# Refining a minibinder against the RNA methyltransferase RlmN

The target is the probable dual-specificity RNA methyltransferase RlmN from *Desulforamulus reducens*.

Target sequence: MCRNNNNKLNLRDLNQSEIQHFIKDLGEKPFRADQICRWVFAQGVSSFDEMTNLSKGLRAKLNELTTLSQATILTSQVSAKGDTIKFLFGLPDGHAVESVLMKHTYGNSVCVSTQVGCRMGCLFCASTINGLVRNLSPGEIYDQVLGIQRETGERVSHIVIMGAGEPLDNFDNVLKFLENIHAEYGLNIGYRHITLSTCGLVPRMQELALRKLPITLAVSLHAPNDDLRDKLVPINRRYKIHQLIEACSNYIEITGRRITFEYALLSGINDSDEHVRQLAALLKNLLCHINLIPVNPVEEKEFIRTPPEKVERFRQYLEKVGLNVTVRRELGGDIDAACGQLRRRYESKN

The starting design is a helical minibinder of 94 residues, with no reliably modelled position on the target.

Starting sequence: SERERRRREFERAIAEGERTVRENDDPGIQIEAYVQIVIAILEFAYDVPDPLGYVAEARRELRELLESGRLTERQKRQVRQLIKILKNLREILQ

Structure prediction before any mutation:
Amino acid sequence: MCRNNNNKLNLRDLNQSEIQHFIKDLGEKPFRADQICRWVFAQGVSSFDEMTNLSKGLRAKLNELTTLSQATILTSQVSAKGDTIKFLFGLPDGHAVESVLMKHTYGNSVCVSTQVGCRMGCLFCASTINGLVRNLSPGEIYDQVLGIQRETGERVSHIVIMGAGEPLDNFDNVLKFLENIHAEYGLNIGYRHITLSTCGLVPRMQELALRKLPITLAVSLHAPNDDLRDKLVPINRRYKIHQLIEACSNYIEITGRRITFEYALLSGINDSDEHVRQLAALLKNLLCHINLIPVNPVEEKEFIRTPPEKVERFRQYLEKVGLNVTVRRELGGDIDAACGQLRRRYESKN
Amino acid sequence: SERERRRREFERAIAEGERTVRENDDPGIQIEAYVQIVIAILEFAYDVPDPLGYVAEARRELRELLESGRLTERQKRQVRQLIKILKNLREILQ
């Protein structure tokens, strides 16, 4: 299918430096690039005519040479409690990705997708069922946030990169997205309000550490030993747990920031007394936090949720050995708002 | 090809970092250049024909810098962190 914009440059795919170079090449003064950045990222305009502090001539030139493409909301679902809204965004090439707005008393959080599909193959994740199709561009990631703000009128204060895809497998686009969303010319979201989740792409984790972004890094651990993790999180066959833990230790030492480990409890699989002992031994010397997550059912992957009393024993053991643990409540389970579920349902019906 | 484009990006990044190390006597500037060299190795390890060779060379040079007597304690910590990263990568690539 042909692209909607005939390969025009999408301004939301650029950072400030790239926009400055583009505008300089048009013969415009540097401050015009700063004005354009604010229109593109802070205001999130959908047309060049909205950029009213630019001359009509410059707006016409931008419209000729560039685009402000944006994702289209195909459908949305509101949870019964009203605190969670799942959106399905259509992309120009006919693919779709999901995003989730989560309303909290402290502010609104948006979970964004970074790829169409995912090559990681994790058994509990719907987004891996059909493999990787492609990376999202920085603008396509940004459009999820802008689209939600436009549709709902809600301000977004927190970003969670836990939707479809492995963000570290889309490294450059995700880093450019982070630059733009954090910037004063963008939504000005503090790095400490941004969480990036990875299943353990170790070389990219180490590169991220050297960039010293003060984001929260979450690691999808899900198993306390290699035999089990090889099955649940197939990237473990390439980067074993000891290499992952070394990367986490290096990350903590370089950045001074704790790592959050995600552990989905799966009945009869990773929730035994032996497993909690192994997990405790693995993490006891790291500056970290542990999120224990009740499993979210995925239609093609039949996992059973660990019983609540067993979850509590798991949590209590970890706390007794000095680890910081939270059991995360499932949000939006009645509308399948867990990672990846909405997109697959829509594509199946069409 | 995309692999060839990424390989050329890698070679350019390495050459630029090595030139900076060669042309500057300031350990702080040299360490920042090695940060960029290590980033390039991490980013392109699977796109180049001998990633272990680049890892070994960078580790050797960083050890020489660490033992030079020219580094502050903060700079020694930075260099040790780079060496640890390269050691972990070496184990992965083997």

All structures and outcomes here are computed, not measured, with each mutation's effect inferred from a predicted interface. Every variant is made from, and compared with, the best design so far, called the baseline. Mutations always refer to the binder.

## Y46T

When Y46T is applied, contact with the target is predicted to weaken. The mutation replaces a large aromatic ring in helix 2 with a small, branched alcohol. Neither design settles into a dependable pose, so no particular contact can be blamed. The starting design remains the baseline.

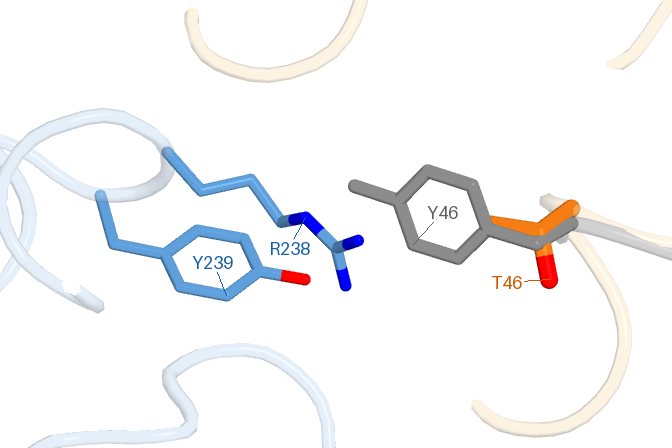
Y46T with target Arg238 and Tyr239, showing the old side chain in gray, the new one in orange and target residues in blue. In every panel, a dashed line is a polar contact in that particular model; the text follows the consensus of the predictions, so the two can differ.

## I39T and L42Y

For I39T with L42Y, the predicted call is worse. Two aliphatic side chains in helix 2 give way to hydroxyl-bearing ones, one smaller and one larger. The binder's placement stays uncertain, leaving no contacts to interpret, and both mutations are dropped.

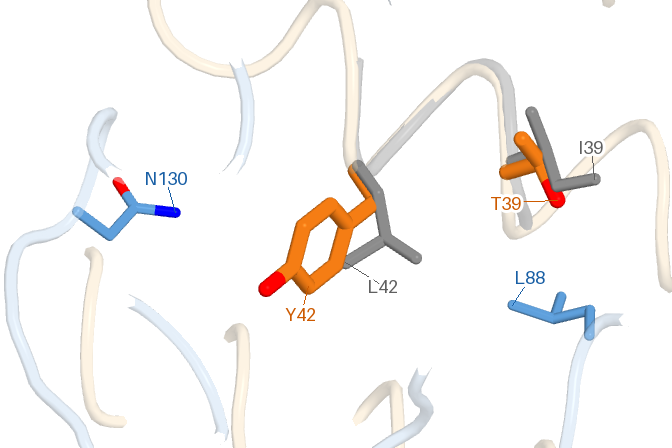
L42Y and I39T with target Leu88 and Asn130, the old binder laid onto the new pose.

## I85M

Carrying I85M, the modelled complex appears less stable than the baseline. Methionine is longer and more flexible than the isoleucine it replaces in helix 4. There is still no defined interface to explain the result, and Ile85 stays.

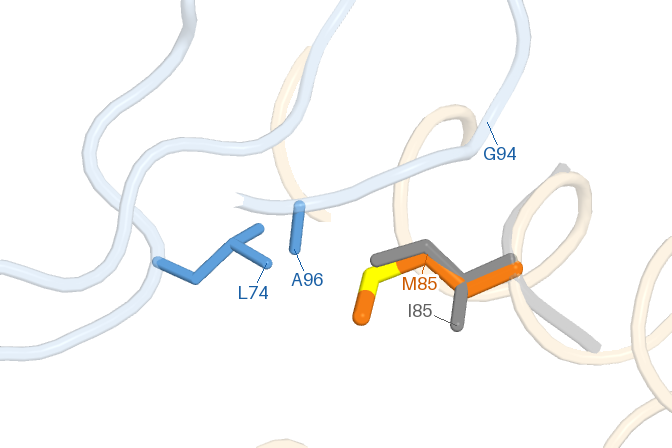
I85M with target Leu74, Gly94 and Ala96, the old binder laid onto the new pose.

## K84S and I92Q

With K84S and I92Q applied, the association is expected to weaken. Helix 4 loses a positive charge and a hydrophobic side chain, each to a neutral polar residue. The pose remains unresolved, so the cause is unclear. Neither mutation is kept.

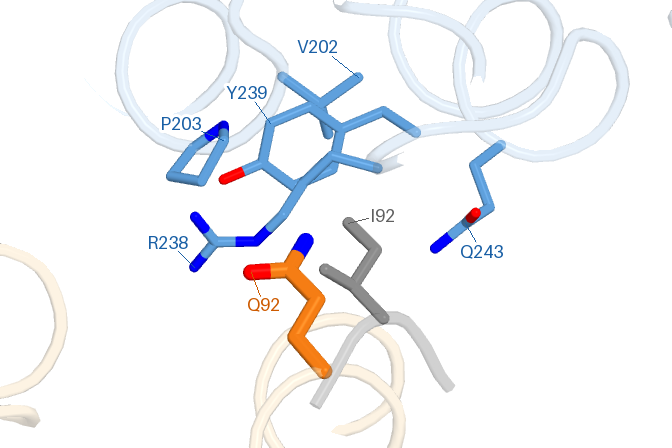
I92Q with target Val202, Pro203, Arg238, Tyr239 and Gln243.

## I85V

The predicted call on I85V is far better. Removing a single carbon gives the binder its first well-defined pose, with helices 2 and 4 against a largely helical patch of the target. Val85 rests against target Gln206, and the two also share a hydrogen bond involving the backbone.

Such a bond does not require valine, so the gain may instead come from a compact side chain letting the helix seat more easily. That would fit methionine's poorer showing. I85V enters the baseline.

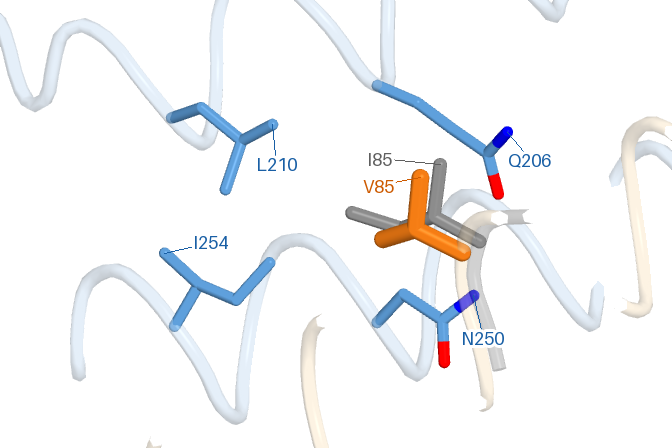
I85V with target Gln206, Leu210, Asn250 and Ile254.

## L42A and N88F

Carrying L42A and N88F, the modelled complex appears far less stable than the baseline. Binder Leu42 lies against target Pro203, Gln206 and Glu207. Binder Asn88 touches target Glu246 and hydrogen-bonds to Gln206 and the backbone of Gln243.

With the mutations, the defined pose disappears. Alanine may leave a gap, or the phenyl ring may crowd its neighbours, but the effects cannot be separated. Both are discarded.

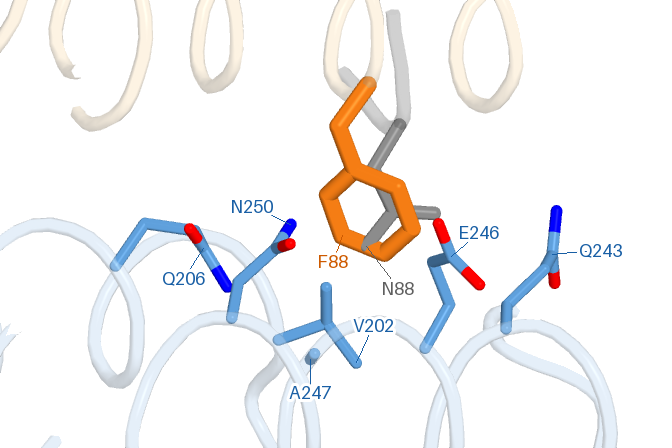
N88F with target Val202, Gln206, Gln243, Glu246, Ala247 and Asn250.

## E43K and L65F

When E43K and L65F are applied, predicted contact with the target strengthens greatly. In helix 2, Glu43 holds a negative charge near two acidic target residues, Asp172 and Glu207. Lys43 instead forms a salt bridge with Asp172 and leans against Glu207, although it also comes near the target's positive Arg211.

Position 65, in helix 3, makes no lasting target contact with either side chain. Turning repulsion into attraction is the likelier explanation, but an indirect contribution from Phe65 is possible. Both join the baseline.

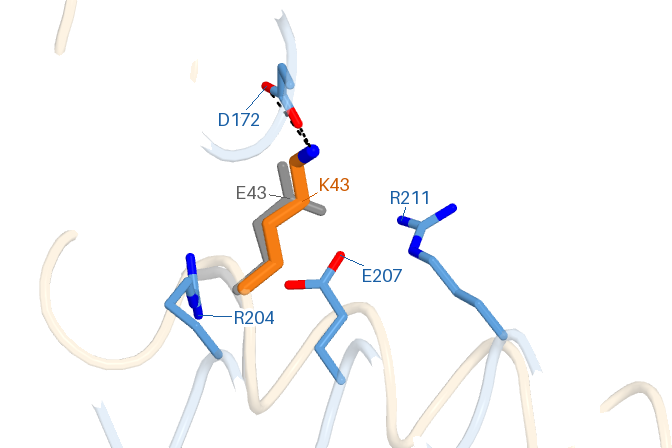
E43K with target Asp172, Arg204, Glu207 and Arg211.

## D25S and N88L

For D25S with N88L, the predicted call is better. Leu88 gives up asparagine's hydrogen bonds but nestles among target Val202, Gln206, Gln243, Glu246 and Ala247. Valine, alanine and the carbon stems of polar side chains can form a good seat for a hydrophobic residue, which plausibly explains the gain.

Elsewhere, binder Lys43 adds a salt bridge to target Glu207, while binder Glu91 comes near the like-charged target Glu246. Loop position 25 has no stable target contact before or after, though its contribution is not isolated. Both mutations are carried forward.

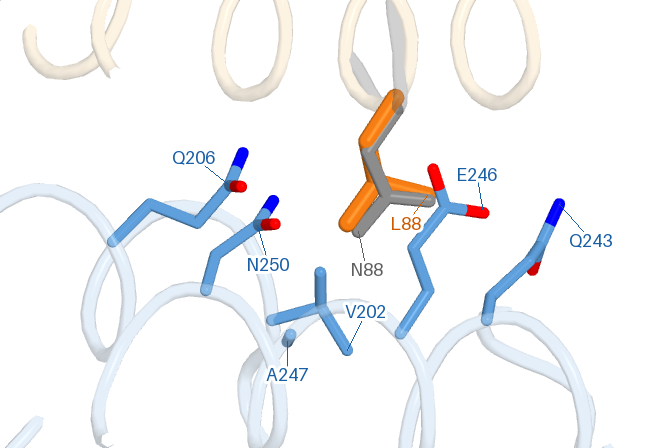
N88L with target Val202, Gln206, Gln243, Glu246, Ala247 and Asn250.

## K43N and V85I

Carrying K43N and V85I, the modelled complex appears less stable than the baseline. Asn43 hydrogen-bonds to target Arg204 but loses the salt bridges to Asp172 and Glu207. Ile85 retains the contacts with target Gln206 and also reaches Leu210 and Ile254.

Extra contacts therefore do not guarantee a better prediction. The lost charge may be responsible, though isoleucine also fared worse than valine earlier. The baseline keeps Lys43 and Val85.

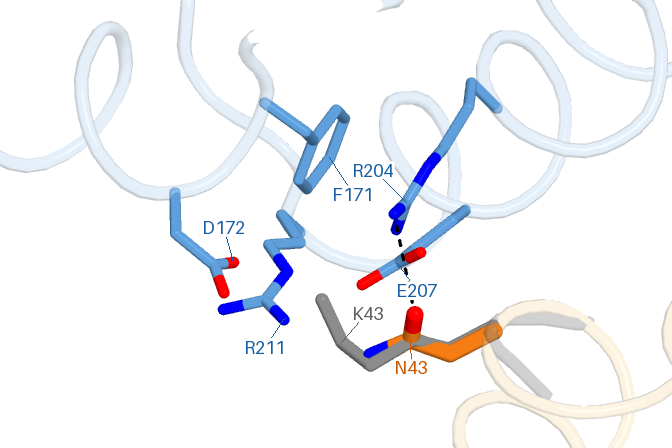
K43N with target Phe171, Asp172, Arg204, Glu207 and Arg211.

## L42Q and K84R

Once L42Q and K84R are applied, contact is expected to weaken sharply. In the baseline, Leu42 covers target Pro203, Gln206 and Glu207, and Lys84 forms a salt bridge with target Glu253. The variant has no dependable pose.

Arginine preserves the charge, so suspicion falls mainly on placing a polar amide where leucine's hydrocarbon sat. The pairing leaves this unproven, and neither mutation is retained.

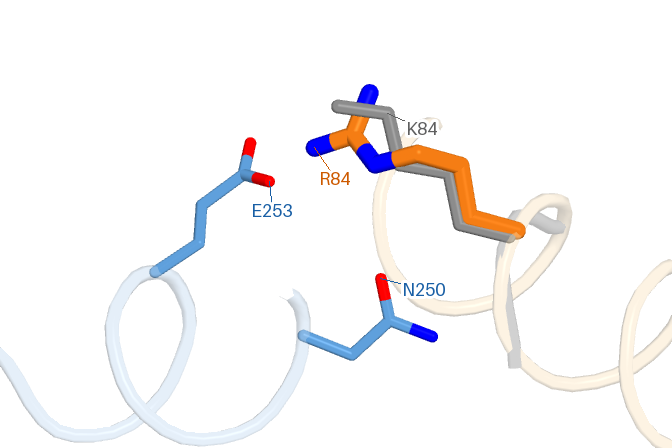
K84R with target Asn250 and Glu253, the variant laid onto the earlier design's pose.

## L42F

The predicted call on L42F is far worse. Phe42 still touches target Pro203 and Gln206 but loses Glu207. Binder Ile39 and Lys43 also lose contact with that glutamate, salt bridge included. New contacts from binder Val85 to target Asn250 and from binder Ile92 to target Pro203 do not compensate.

This lone mutation suggests that hydrophobicity is not enough at position 42: the rigid ring seems to shift helix 2 away from Glu207. Leu42 stays.

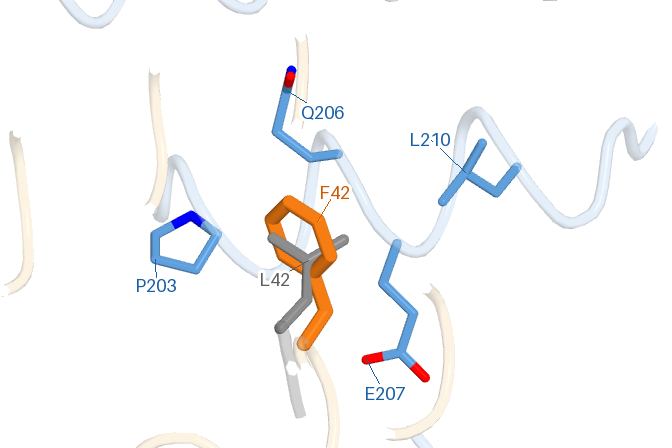
L42F with target Pro203, Gln206, Glu207 and Leu210.

## K43Q and I92N

Carrying K43Q and I92N, the modelled complex appears less stable than the baseline. Neutral Gln43 only grazes target Asp172, Arg204 and Glu207, with no salt bridges. In helix 4, Ile92 contacts target Val202 and Tyr239, whereas Asn92 keeps Tyr239 and trades Val202 for a hydrogen bond to Gln243.

Losing either the charge pairing or the hydrophobic contact could account for the decline. The baseline is unchanged.

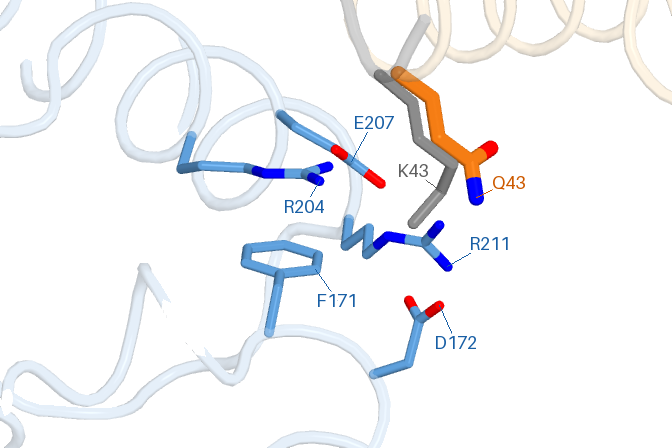
K43Q with target Phe171, Asp172, Arg204, Glu207 and Arg211.

## L42V and L88N

When L42V and L88N are applied, predicted contact weakens. The shorter Val42 reaches target Pro203 but no longer Gln206 or Glu207. Asn88 recovers its hydrogen bonds to target Gln206 and the Gln243 backbone, at the cost of touching Val202 and Ala247.

Both mutations reduce nonpolar coverage, which the restored bonds apparently cannot offset. Their shares of the loss are unknown, and both leucines remain.

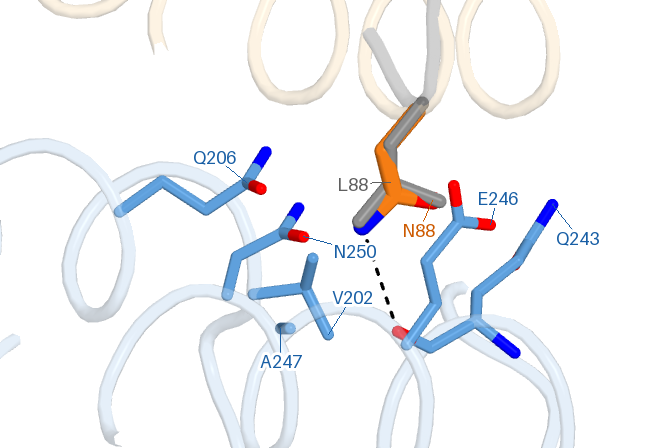
L88N with target Val202, Gln206, Gln243, Glu246, Ala247 and Asn250.

## E18K

For E18K, the predicted call is better. Position 18 lies in helix 1, and neither glutamate nor lysine keeps up any contact with the target, so contacts do not explain the gain. A more positive binder might suit the acidic residues at this site, or the mutation might affect the binder's own fold. E18K joins the baseline.

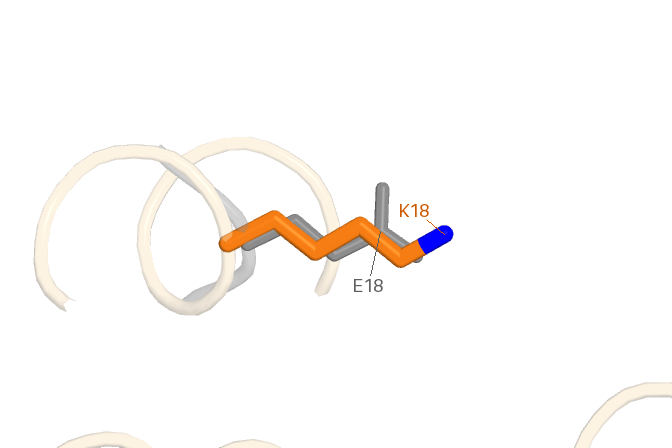
E18K, with no target residue close enough to be drawn.

## K43P

Carrying K43P, the modelled complex appears less stable than the baseline. Pro43 touches only target Arg204, and the salt bridges to Asp172 and Glu207 are gone. Proline can also distort a helix, so charge may not be the whole story. Still, the result agrees with the other variants lacking a positive residue here, and Lys43 is kept.

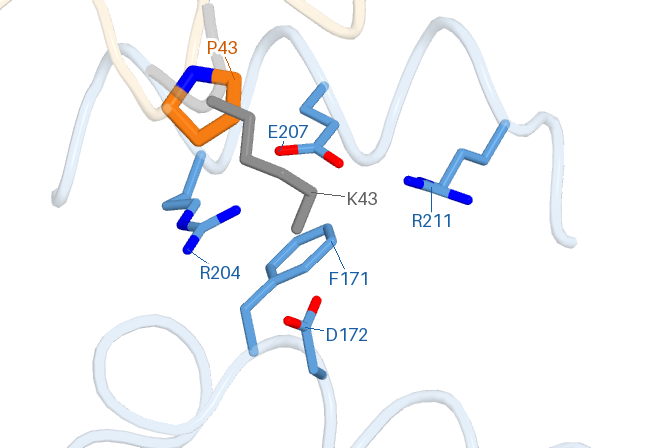
K43P with target Phe171, Asp172, Arg204, Glu207 and Arg211.

## The resulting design

The best design carries E18K, D25S, E43K, L65F, I85V and N88L. It has a well-defined modelled interface and is predicted to bind far better than the starting design.

Final sequence: SERERRRREFERAIAEGKRTVRENSDPGIQIEAYVQIVIAILKFAYDVPDPLGYVAEARRELREFLESGRLTERQKRQVRQLIKVLKLLREILQ

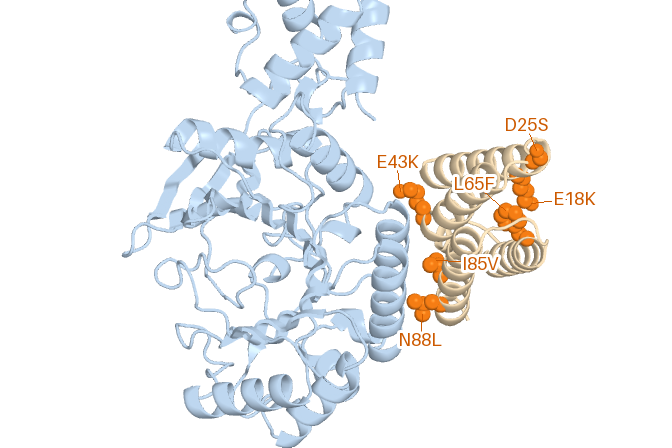
The whole final complex, with the target in pale blue, the binder in pale orange and side chains that differ from the start as orange spheres.

## What this target wants from a binder

The predictions favor an interface built on helices 2 and 4, with medium-sized aliphatic side chains at its centre. On helix 2, they prefer leucine at position 42, against target Gln206 and Glu207, and lysine at 43, pairing with target Asp172 and Glu207. Binder Val38 and Ile39 cover target Leu210, as does Leu82 from helix 4.

On helix 4, they favor a compact valine at 85 beside target Gln206 and leucine at 88, reaching target Val202 and Ala247. Binder Ile92 extends this surface to target Tyr239. Around it, binder Lys84 and Lys87 pair with target Glu253 and Glu246, while binder Gln81 and Glu91 hydrogen-bond to the target's Glu253 backbone and His242, respectively. These surrounding contacts are modelled, but none is tested alone. Away from the interface, Lys18 is favored for reasons that remain unclear.

The predictions argue against an aromatic ring at 42, a side chain larger than valine at 85, and proline at 43. With less certainty, because the mutations come in pairs, they also disfavor smaller or polar residues at 42, acidic or neutral ones at 43, and trading hydrophobic contact for hydrogen bonds at 88 or 92.